The target, an ABM domain-containing protein, has this sequence: MPQINVLFRVKVKAGREDEFYKLAGEMGRSTRAEDEGCITFTYHRHTRDPNDFFLYEQWRDREALQAHLDRLKEVYGPVSEGDFLPASLMDFWDDVQVDMYNVVD

The starting binder, a nanobody, has this one: DVQLVESGGGLVQPGGSLRLSCAASGDTKGFNKMGWYRQAPGKQRELVATIRKGGSTNYADSVKGRFTISRDNAKNTVYLQMNSLRPEDTAVYYCNARSWSYFDGTDRYWGQGTLVTVSS

Here is the predicted structure of the unmutated complex.
Amino acid sequence: MPQINVLFRVKVKAGREDEFYKLAGEMGRSTRAEDEGCITFTYHRHTRDPNDFFLYEQWRDREALQAHLDRLKEVYGPVSEGDFLPASLMDFWDDVQVDMYNVVD
Amino acid sequence: DVQLVESGGGLVQPGGSLRLSCAASGDTKGFNKMGWYRQAPGKQRELVATIRKGGSTNYADSVKGRFTISRDNAKNTVYLQMNSLRPEDTAVYYCNARSWSYFDGTDRYWGQGTLVTVSS
Repeated sequence: MPQINVLFRVKVKAGREDEFYKLAGEMGRSTRAEDEGCITFTYHRHTRDPNDFFLYEQWRDREALQAHLDRLKEVYGPVSEGDFLPASLMDFWDDVQVDMYNVVD
Repeated sequence: DVQLVESGGGLVQPGGSLRLSCAASGDTKGFNKMGWYRQAPGKQRELVATIRKGGSTNYADSVKGRFTISRDNAKNTVYLQMNSLRPEDTAVYYCNARSWSYFDGTDRYWGQGTLVTVSS
């Protein structure tokens, strides 16, 4: 099963940056501890633009990533029509971009 | 191919109103989010408003209370009602549409832009 490598970029709404910063750290620690098949899951905040974050994540396979997404619904609540992440998380962000990568080794 | 076609731009006096429309066409399942951005000469393109497929909206502070975004999901069309227009609202307005999933990534589409000029 091919490994899943994702760069997840978000722009956080004005005034929510510090709240999201704390949540992103908590999510990272929880995900690495609890989600089987998580290889890497770490949020980063831009050094100058406090609303600009990216998450770099690596999953053993597609099923591991799907299980993570399912657990996010259990923890953070429902996903709105047309979205793929819980509304409570989506509400932090003005923008979301997802890009997939292969490892170069 | 996905195409976005804006309409409704033009010249209007300060305090006036305009309604922009953006119709999407082509082979797509629809869009998670549609929205409007604008770019004044010599400035960076900035967010004006977005609306998700489920109806959730977001507005730039500079337009809150004056602009209203809406969408018709069946027609893949997004609208921007602009009221109480000011000279600083003068810009080219661009329609944007996005589809994304965690496994397929993000695709972004832009319209050609429609000019809005607010001047007496």

The site on the target spans helix residues Arg62, Leu65, Gln66, Leu69 and Met90, strand residues Asp94 to Val98 and Met100, and a loop from Ser80 to Phe84. Numbering is sequential along each chain and follows no antibody scheme. Every structure and binding effect here is computed, not measured. Each round makes replacements in the working design, the best binder so far. At first that is the starting nanobody, which cannot be placed reliably on the target.

Q: How does the Gly105Asn variant bind compared with the working design?

A: It is predicted to bind more weakly. This CDR3 position trades a flexible glycine for a polar amide, but neither version has a dependable pose, so contacts cannot explain the loss. Gly105 stays.

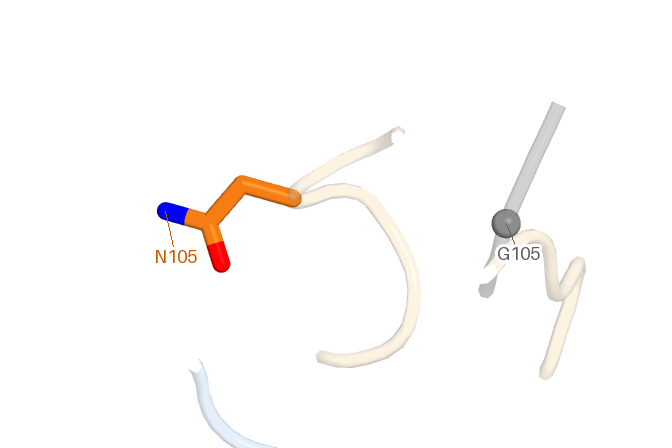
Gly105Asn, with the old binder laid onto the new pose, shows the old residue in gray and the new in orange, while target residues, blue in other close-ups, are too distant to appear. Dashes in these pictures mark polar contacts in a single prediction; a bond that most other predictions lack is treated as absent in the text.

Q: Does binding get worse or better with Arg52Asn?

A: Most likely neither, by prediction. The CDR2 asparagine hydrogen-bonds to the backbone of target Asp94, whereas the arginine has no trustworthy contacts at this stage. The bond brings no clear gain, and Arg52 is kept.

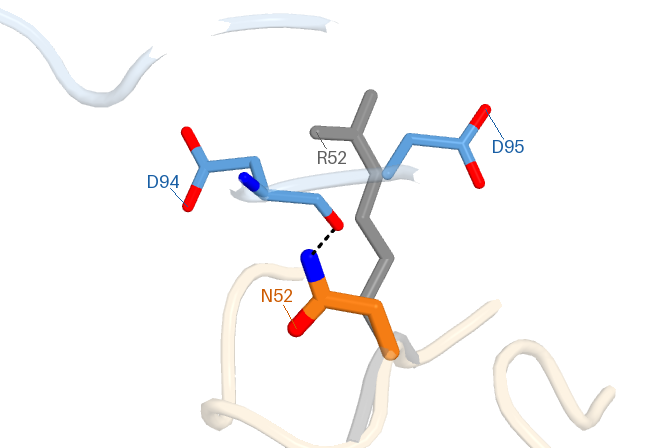
Arg52Asn is shown near target Asp94 and Asp95, with the old binder laid onto the new pose.

Q: Does binding survive Tyr102Phe intact?

A: No, predicted binding weakens. The CDR3 side chain keeps its ring and loses its hydroxyl. With both poses uncertain, no contact accounts for the result, and the replacement is dropped.

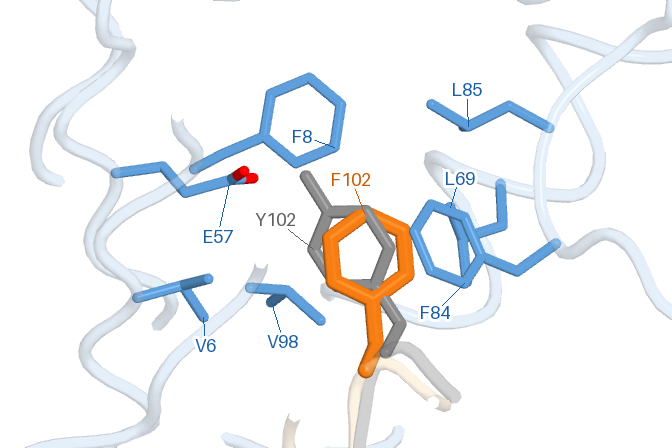
Tyr102Phe is shown among target residues including Phe8, Leu69 and Phe84.

Q: Would Tyr102Pro bind less well than the working design?

A: No, it is predicted to bind better. A credible pose now emerges, with the proline against target Leu69 and Phe84. Its compact, nonpolar ring suits these hydrophobic neighbours, and its restricted backbone may help hold CDR3 in shape. Pro102 enters the working design.

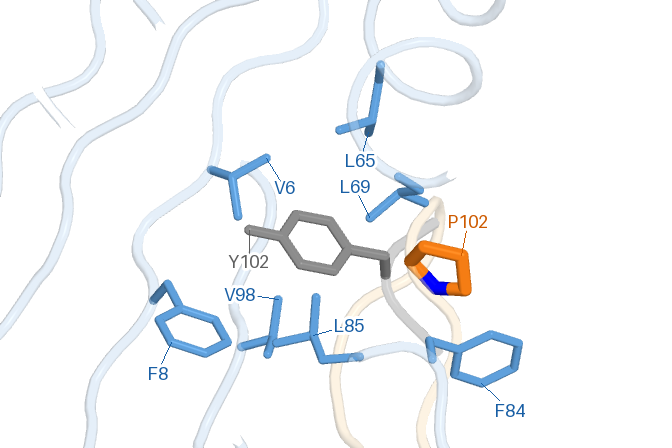
Tyr102Pro is shown with target residues including Leu65, Leu69 and Phe84.

Q: With Pro102Arg+Thr106Arg, does the binder become less sticky toward the target?

A: Yes, far less sticky in the prediction. Before the change, binder Pro102 rests on target Leu69 and Phe84, while binder Thr106, also in CDR3, lies against target Gln97 and Val98 and hydrogen-bonds to both. Afterwards no reliable pose remains. Long, charged side chains plausibly fit poorly here, but this round cannot divide the blame. Neither is kept.

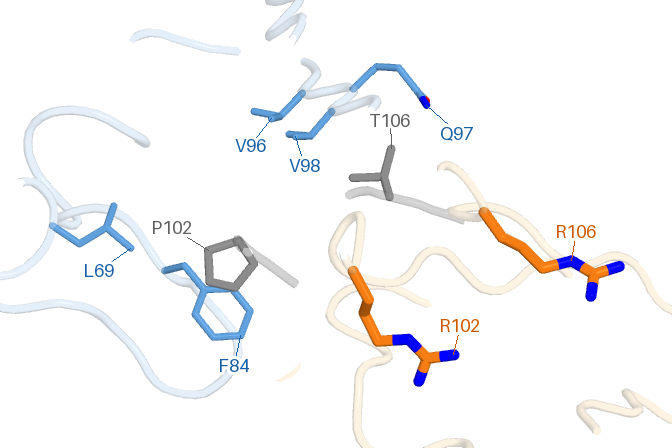
Pro102Arg+Thr106Arg is laid onto the earlier pose beside target Leu69, Phe84 and Val96 to Val98.

Q: How does Thr106Pro bind relative to the working design?

A: Its computed binding is much weaker. The threonine pairs backbone to backbone with target Val98, and its hydroxyl also bonds to that residue's backbone. Proline has neither a backbone NH nor a hydroxyl, which may be why the variant finds no settled position. Thr106 stays.

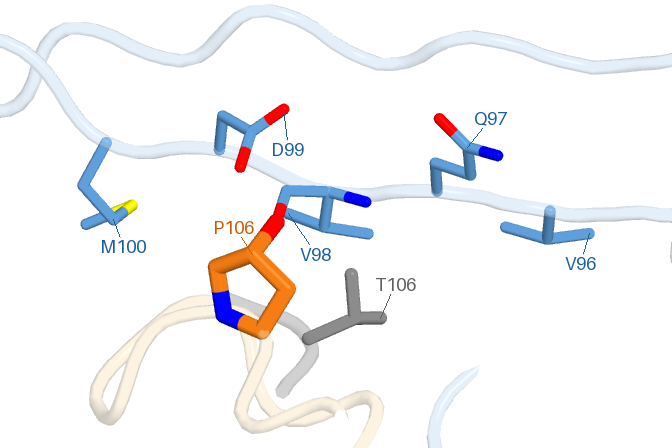
Thr106Pro is shown along target Val96 to Met100.

Q: Is binding worse or better with Pro102Met?

A: Worse, the prediction suggests. Methionine keeps proline's contacts with target Leu69 and Phe84 and also reaches Val6, Phe8 and Leu65, so the contacts do not explain the decline. Proline's rigidity may matter more than extra hydrophobic reach. Pro102 is retained.

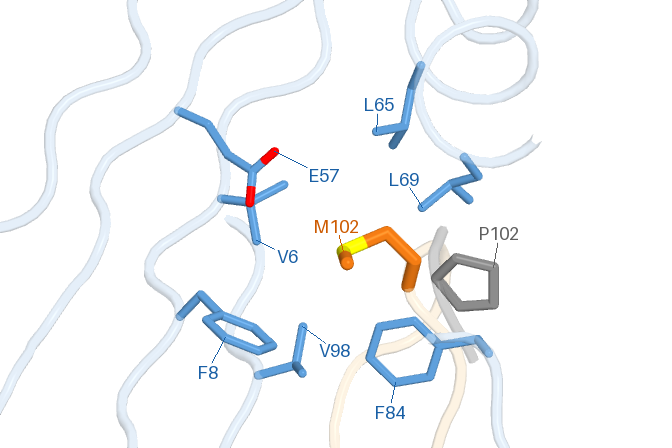
Pro102Met is shown among target residues including Val6, Phe8, Leu65, Leu69 and Phe84.

Q: Does binding come through Trp100Gln intact?

A: Yes, and it is predicted to improve greatly. The CDR3 tryptophan touches target Phe84, Leu85, Met90, Val96 and Val98. Glutamine gives up Leu85 and Met90, keeps the rest, and adds a hydrogen bond to the Val96 backbone. A slimmer side chain that can bond to the strand seems to suit this spot better than a broad ring. Elsewhere, binder Asn32 exchanges a hydrogen bond to target Asp83 for one to the Gly82 backbone. Gln100 is carried forward.

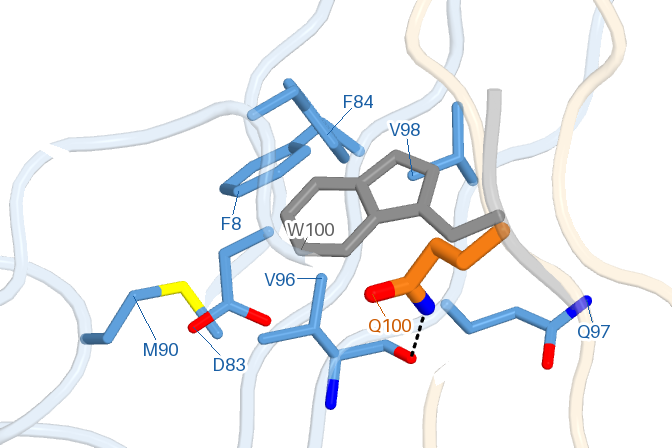
Trp100Gln is shown with target residues including Phe84, Met90, Val96 and Val98.

Q: Would the Thr106Val variant bind less well than the working design?

A: Yes, it is expected to bind far less well. Threonine sits against target Gln97 and Val98 and bonds to the Val98 backbone, while the valine variant cannot be placed with confidence. Valine has nearly the same shape and the same backbone, with a methyl in place of the hydroxyl, so that hydroxyl's hydrogen bond is probably important. Thr106 remains.

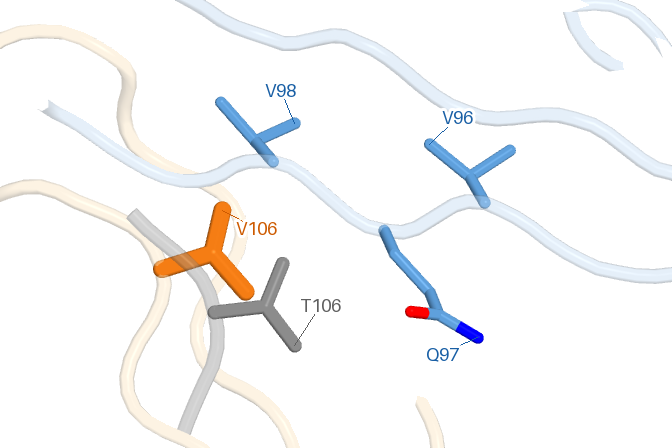
Thr106Val is shown beside target Val96, Gln97 and Val98.

Q: Does Phe103Met make the binder less sticky toward the target?

A: Yes, much less sticky, as modelled. The CDR3 phenylalanine leans on target helix residues Arg62 and Leu65, and with methionine the pose becomes uncertain. Both side chains are hydrophobic, which suggests that the flat, rigid ring matters too. Phe103 stays.

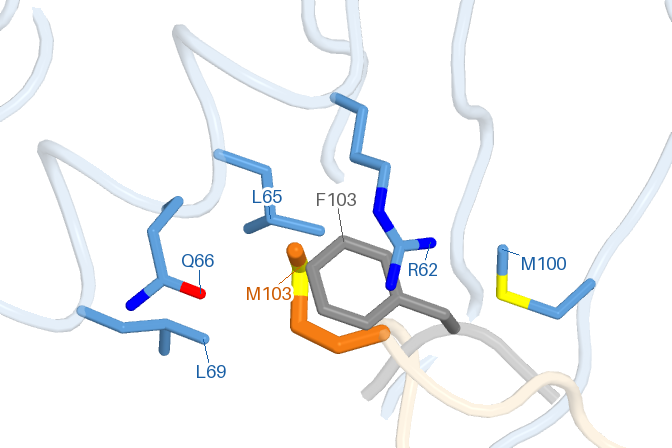
Phe103Met is shown near target Arg62, Leu65, Gln66, Leu69 and Met100.

Q: How does the Phe103Tyr variant bind compared with the working design?

A: It is predicted to bind far more weakly. The ring's contacts with target Arg62 and Leu65 give way to an unreliable pose. Tyrosine adds only a hydroxyl, so the position may tolerate neither extra length nor polarity at the ring's tip. The replacement is discarded.

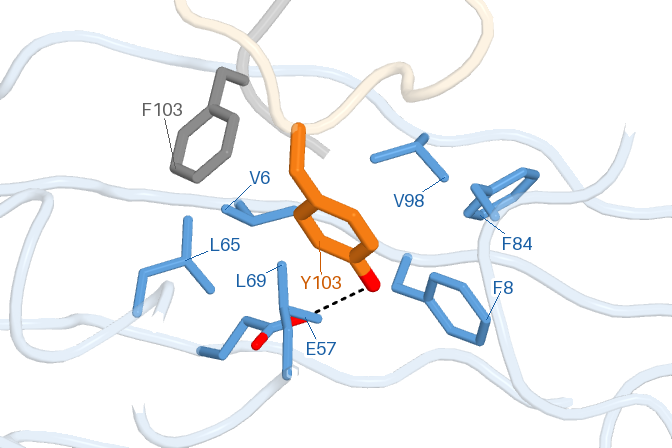
Phe103Tyr is shown among target residues including Phe8, Glu57, Leu65 and Leu69.

Q: Does binding get worse or better with Ser101Phe?

A: Much worse, according to the prediction. This CDR3 serine only grazes target Phe84 and Val98, yet with phenylalanine the binder has no convincing placement. Light contact need not mean spare room, and the serine may be supporting the loop's shape. Ser101 is kept.

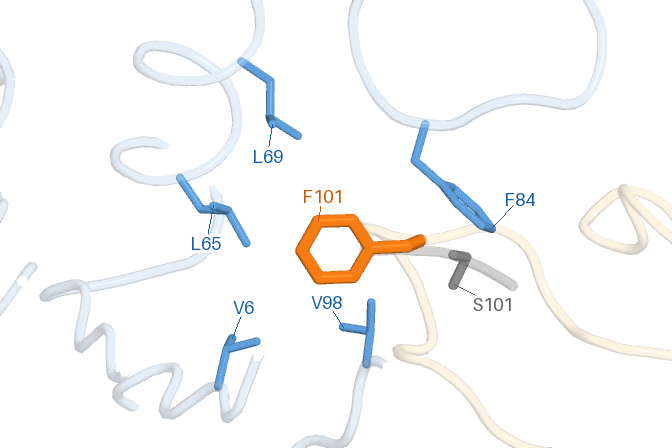
Ser101Phe is shown with target Val6, Leu65, Leu69, Phe84 and Val98.

Q: Does binding survive Lys53Phe+Gly54Ala intact?

A: Yes, and computed binding improves. In CDR2, phenylalanine lies against target Glu81 and Gly82, as lysine does. Alanine brushes target Ser80 as well as the Glu81 that glycine skims, while binder Asn32 loses its hydrogen bond to the target's Gly82 backbone. The ring may cover this loop better, or alanine may stiffen CDR2, but neither replacement can be credited alone. Both join the working design.

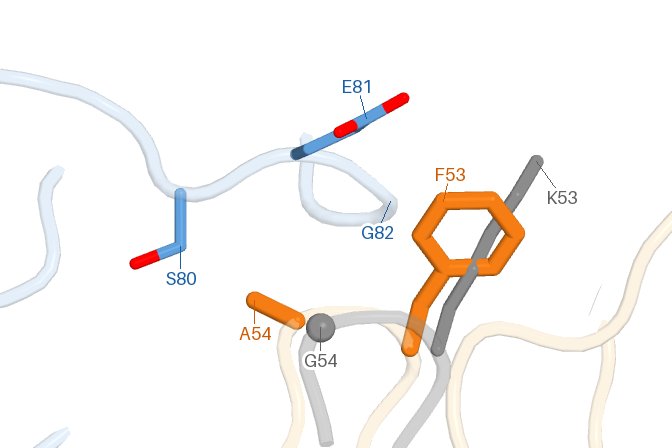
Lys53Phe+Gly54Ala is shown beside target Ser80, Glu81 and Gly82.

Q: Would Phe53Tyr+Asp104Glu bind less well than the working design?

A: No, it is expected to bind about as well. Tyrosine covers target Glu81 and Gly82 just as phenylalanine does, and either acid at CDR3 position 104 makes only glancing contact with target Met100. Both replacements appear tolerated, though opposing effects could cancel. Neither is adopted.

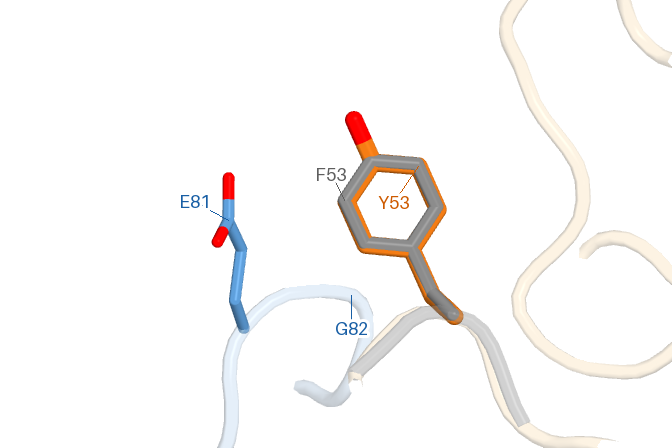
Phe53Tyr is shown beside target Glu81 and Gly82.

Q: With Ser101Asp, does the binder become less sticky?

A: Yes, it is predicted to be far less sticky. Serine's light touch on target Phe84 and Val98 is replaced by no dependable pose. A charge may be unwelcome beside these nonpolar residues, but since phenylalanine also fares badly, a need for something small and neutral better fits both results. Ser101 stays.

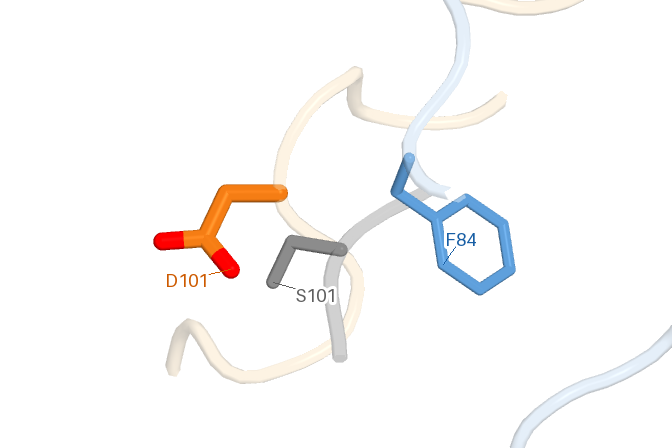
Ser101Asp is shown next to target Phe84.

Q: How does Gln100Glu+Thr106Trp bind relative to the working design?

A: Its modelled binding is much weaker. Binder Gln100 and Thr106 bond to the backbones of target Val96 and Val98 respectively, and without them the pose is uncertain. Charged glutamate cannot donate a hydrogen bond as glutamine does, and bulky tryptophan lacks threonine's hydroxyl. Either or both could be responsible, and both are dropped.

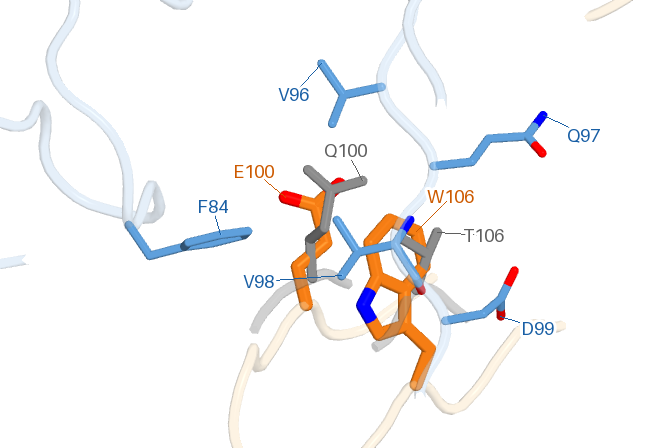
Gln100Glu+Thr106Trp is shown with target Phe84 and Val96 to Asp99.

Q: Is binding worse or better with Phe53Lys+Phe103Tyr?

A: Far worse, by prediction. The working design sets Phe53 on target Glu81 and Gly82, and Phe103 on target Arg62 and Leu65, whereas the variant has no reliable placement. Tyr103 is the likelier cause, since it disrupts the pose by itself in an earlier round, while earlier designs hold a pose with Lys53. Neither replacement is kept.

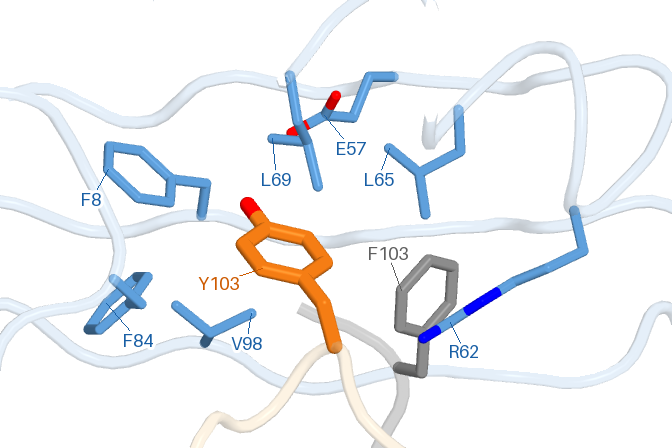
Phe103Tyr is shown among target residues including Arg62, Leu65, Leu69 and Phe84.

The best design overall carries Lys53Phe+Gly54Ala+Trp100Gln+Tyr102Pro and is predicted to bind far better than the starting nanobody. Its sequence is: DVQLVESGGGLVQPGGSLRLSCAASGDTKGFNKMGWYRQAPGKQRELVATIRFAGSTNYADSVKGRFTISRDNAKNTVYLQMNSLRPEDTAVYYCNARSQSPFDGTDRYWGQGTLVTVSS

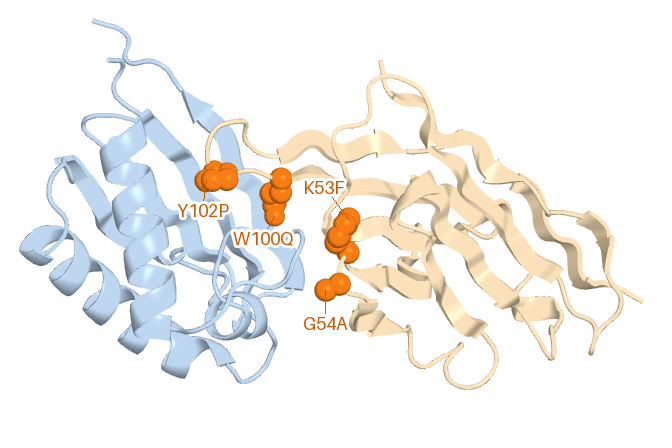
The final complex is shown with the target in pale blue, the binder in pale orange, and side chains that differ from the start as orange spheres.

The predictions favor a binder whose CDR3 hydrogen-bonds to the target's strand. Binder position 100 does best with glutamine, a neutral amide that reaches the backbone of target Val96. Position 106 does best with threonine, which engages target Val98 through both backbone and hydroxyl. Next to these, the favored hydrophobic residues have particular shapes: a compact proline at binder position 102 against target Leu69 and Phe84, and a plain phenyl ring at 103 against target Arg62 and Leu65. In CDR2, an aromatic ring at 53 together with alanine at 54 suits the target's Ser80 to Gly82 loop.

Positive charges complete the modelled interface. Binder Arg52 forms a salt bridge with target Asp83, and binder Arg98 and Arg108 pair with target Asp95. Arg108 also hydrogen-bonds to target Gln97 and the Val96 backbone. The worth of these arginines is less certain, since only Arg52 is ever replaced, with little effect and before the working design has a reliable pose.

The predictions argue against a bulky or acidic side chain at binder position 101, methionine or tyrosine at 103, and the loss of threonine at 106. They also discourage adding hydrophobic bulk for its own sake: tryptophan at 100 and methionine at 102 each touch more of the target, yet glutamine and proline are expected to bind better.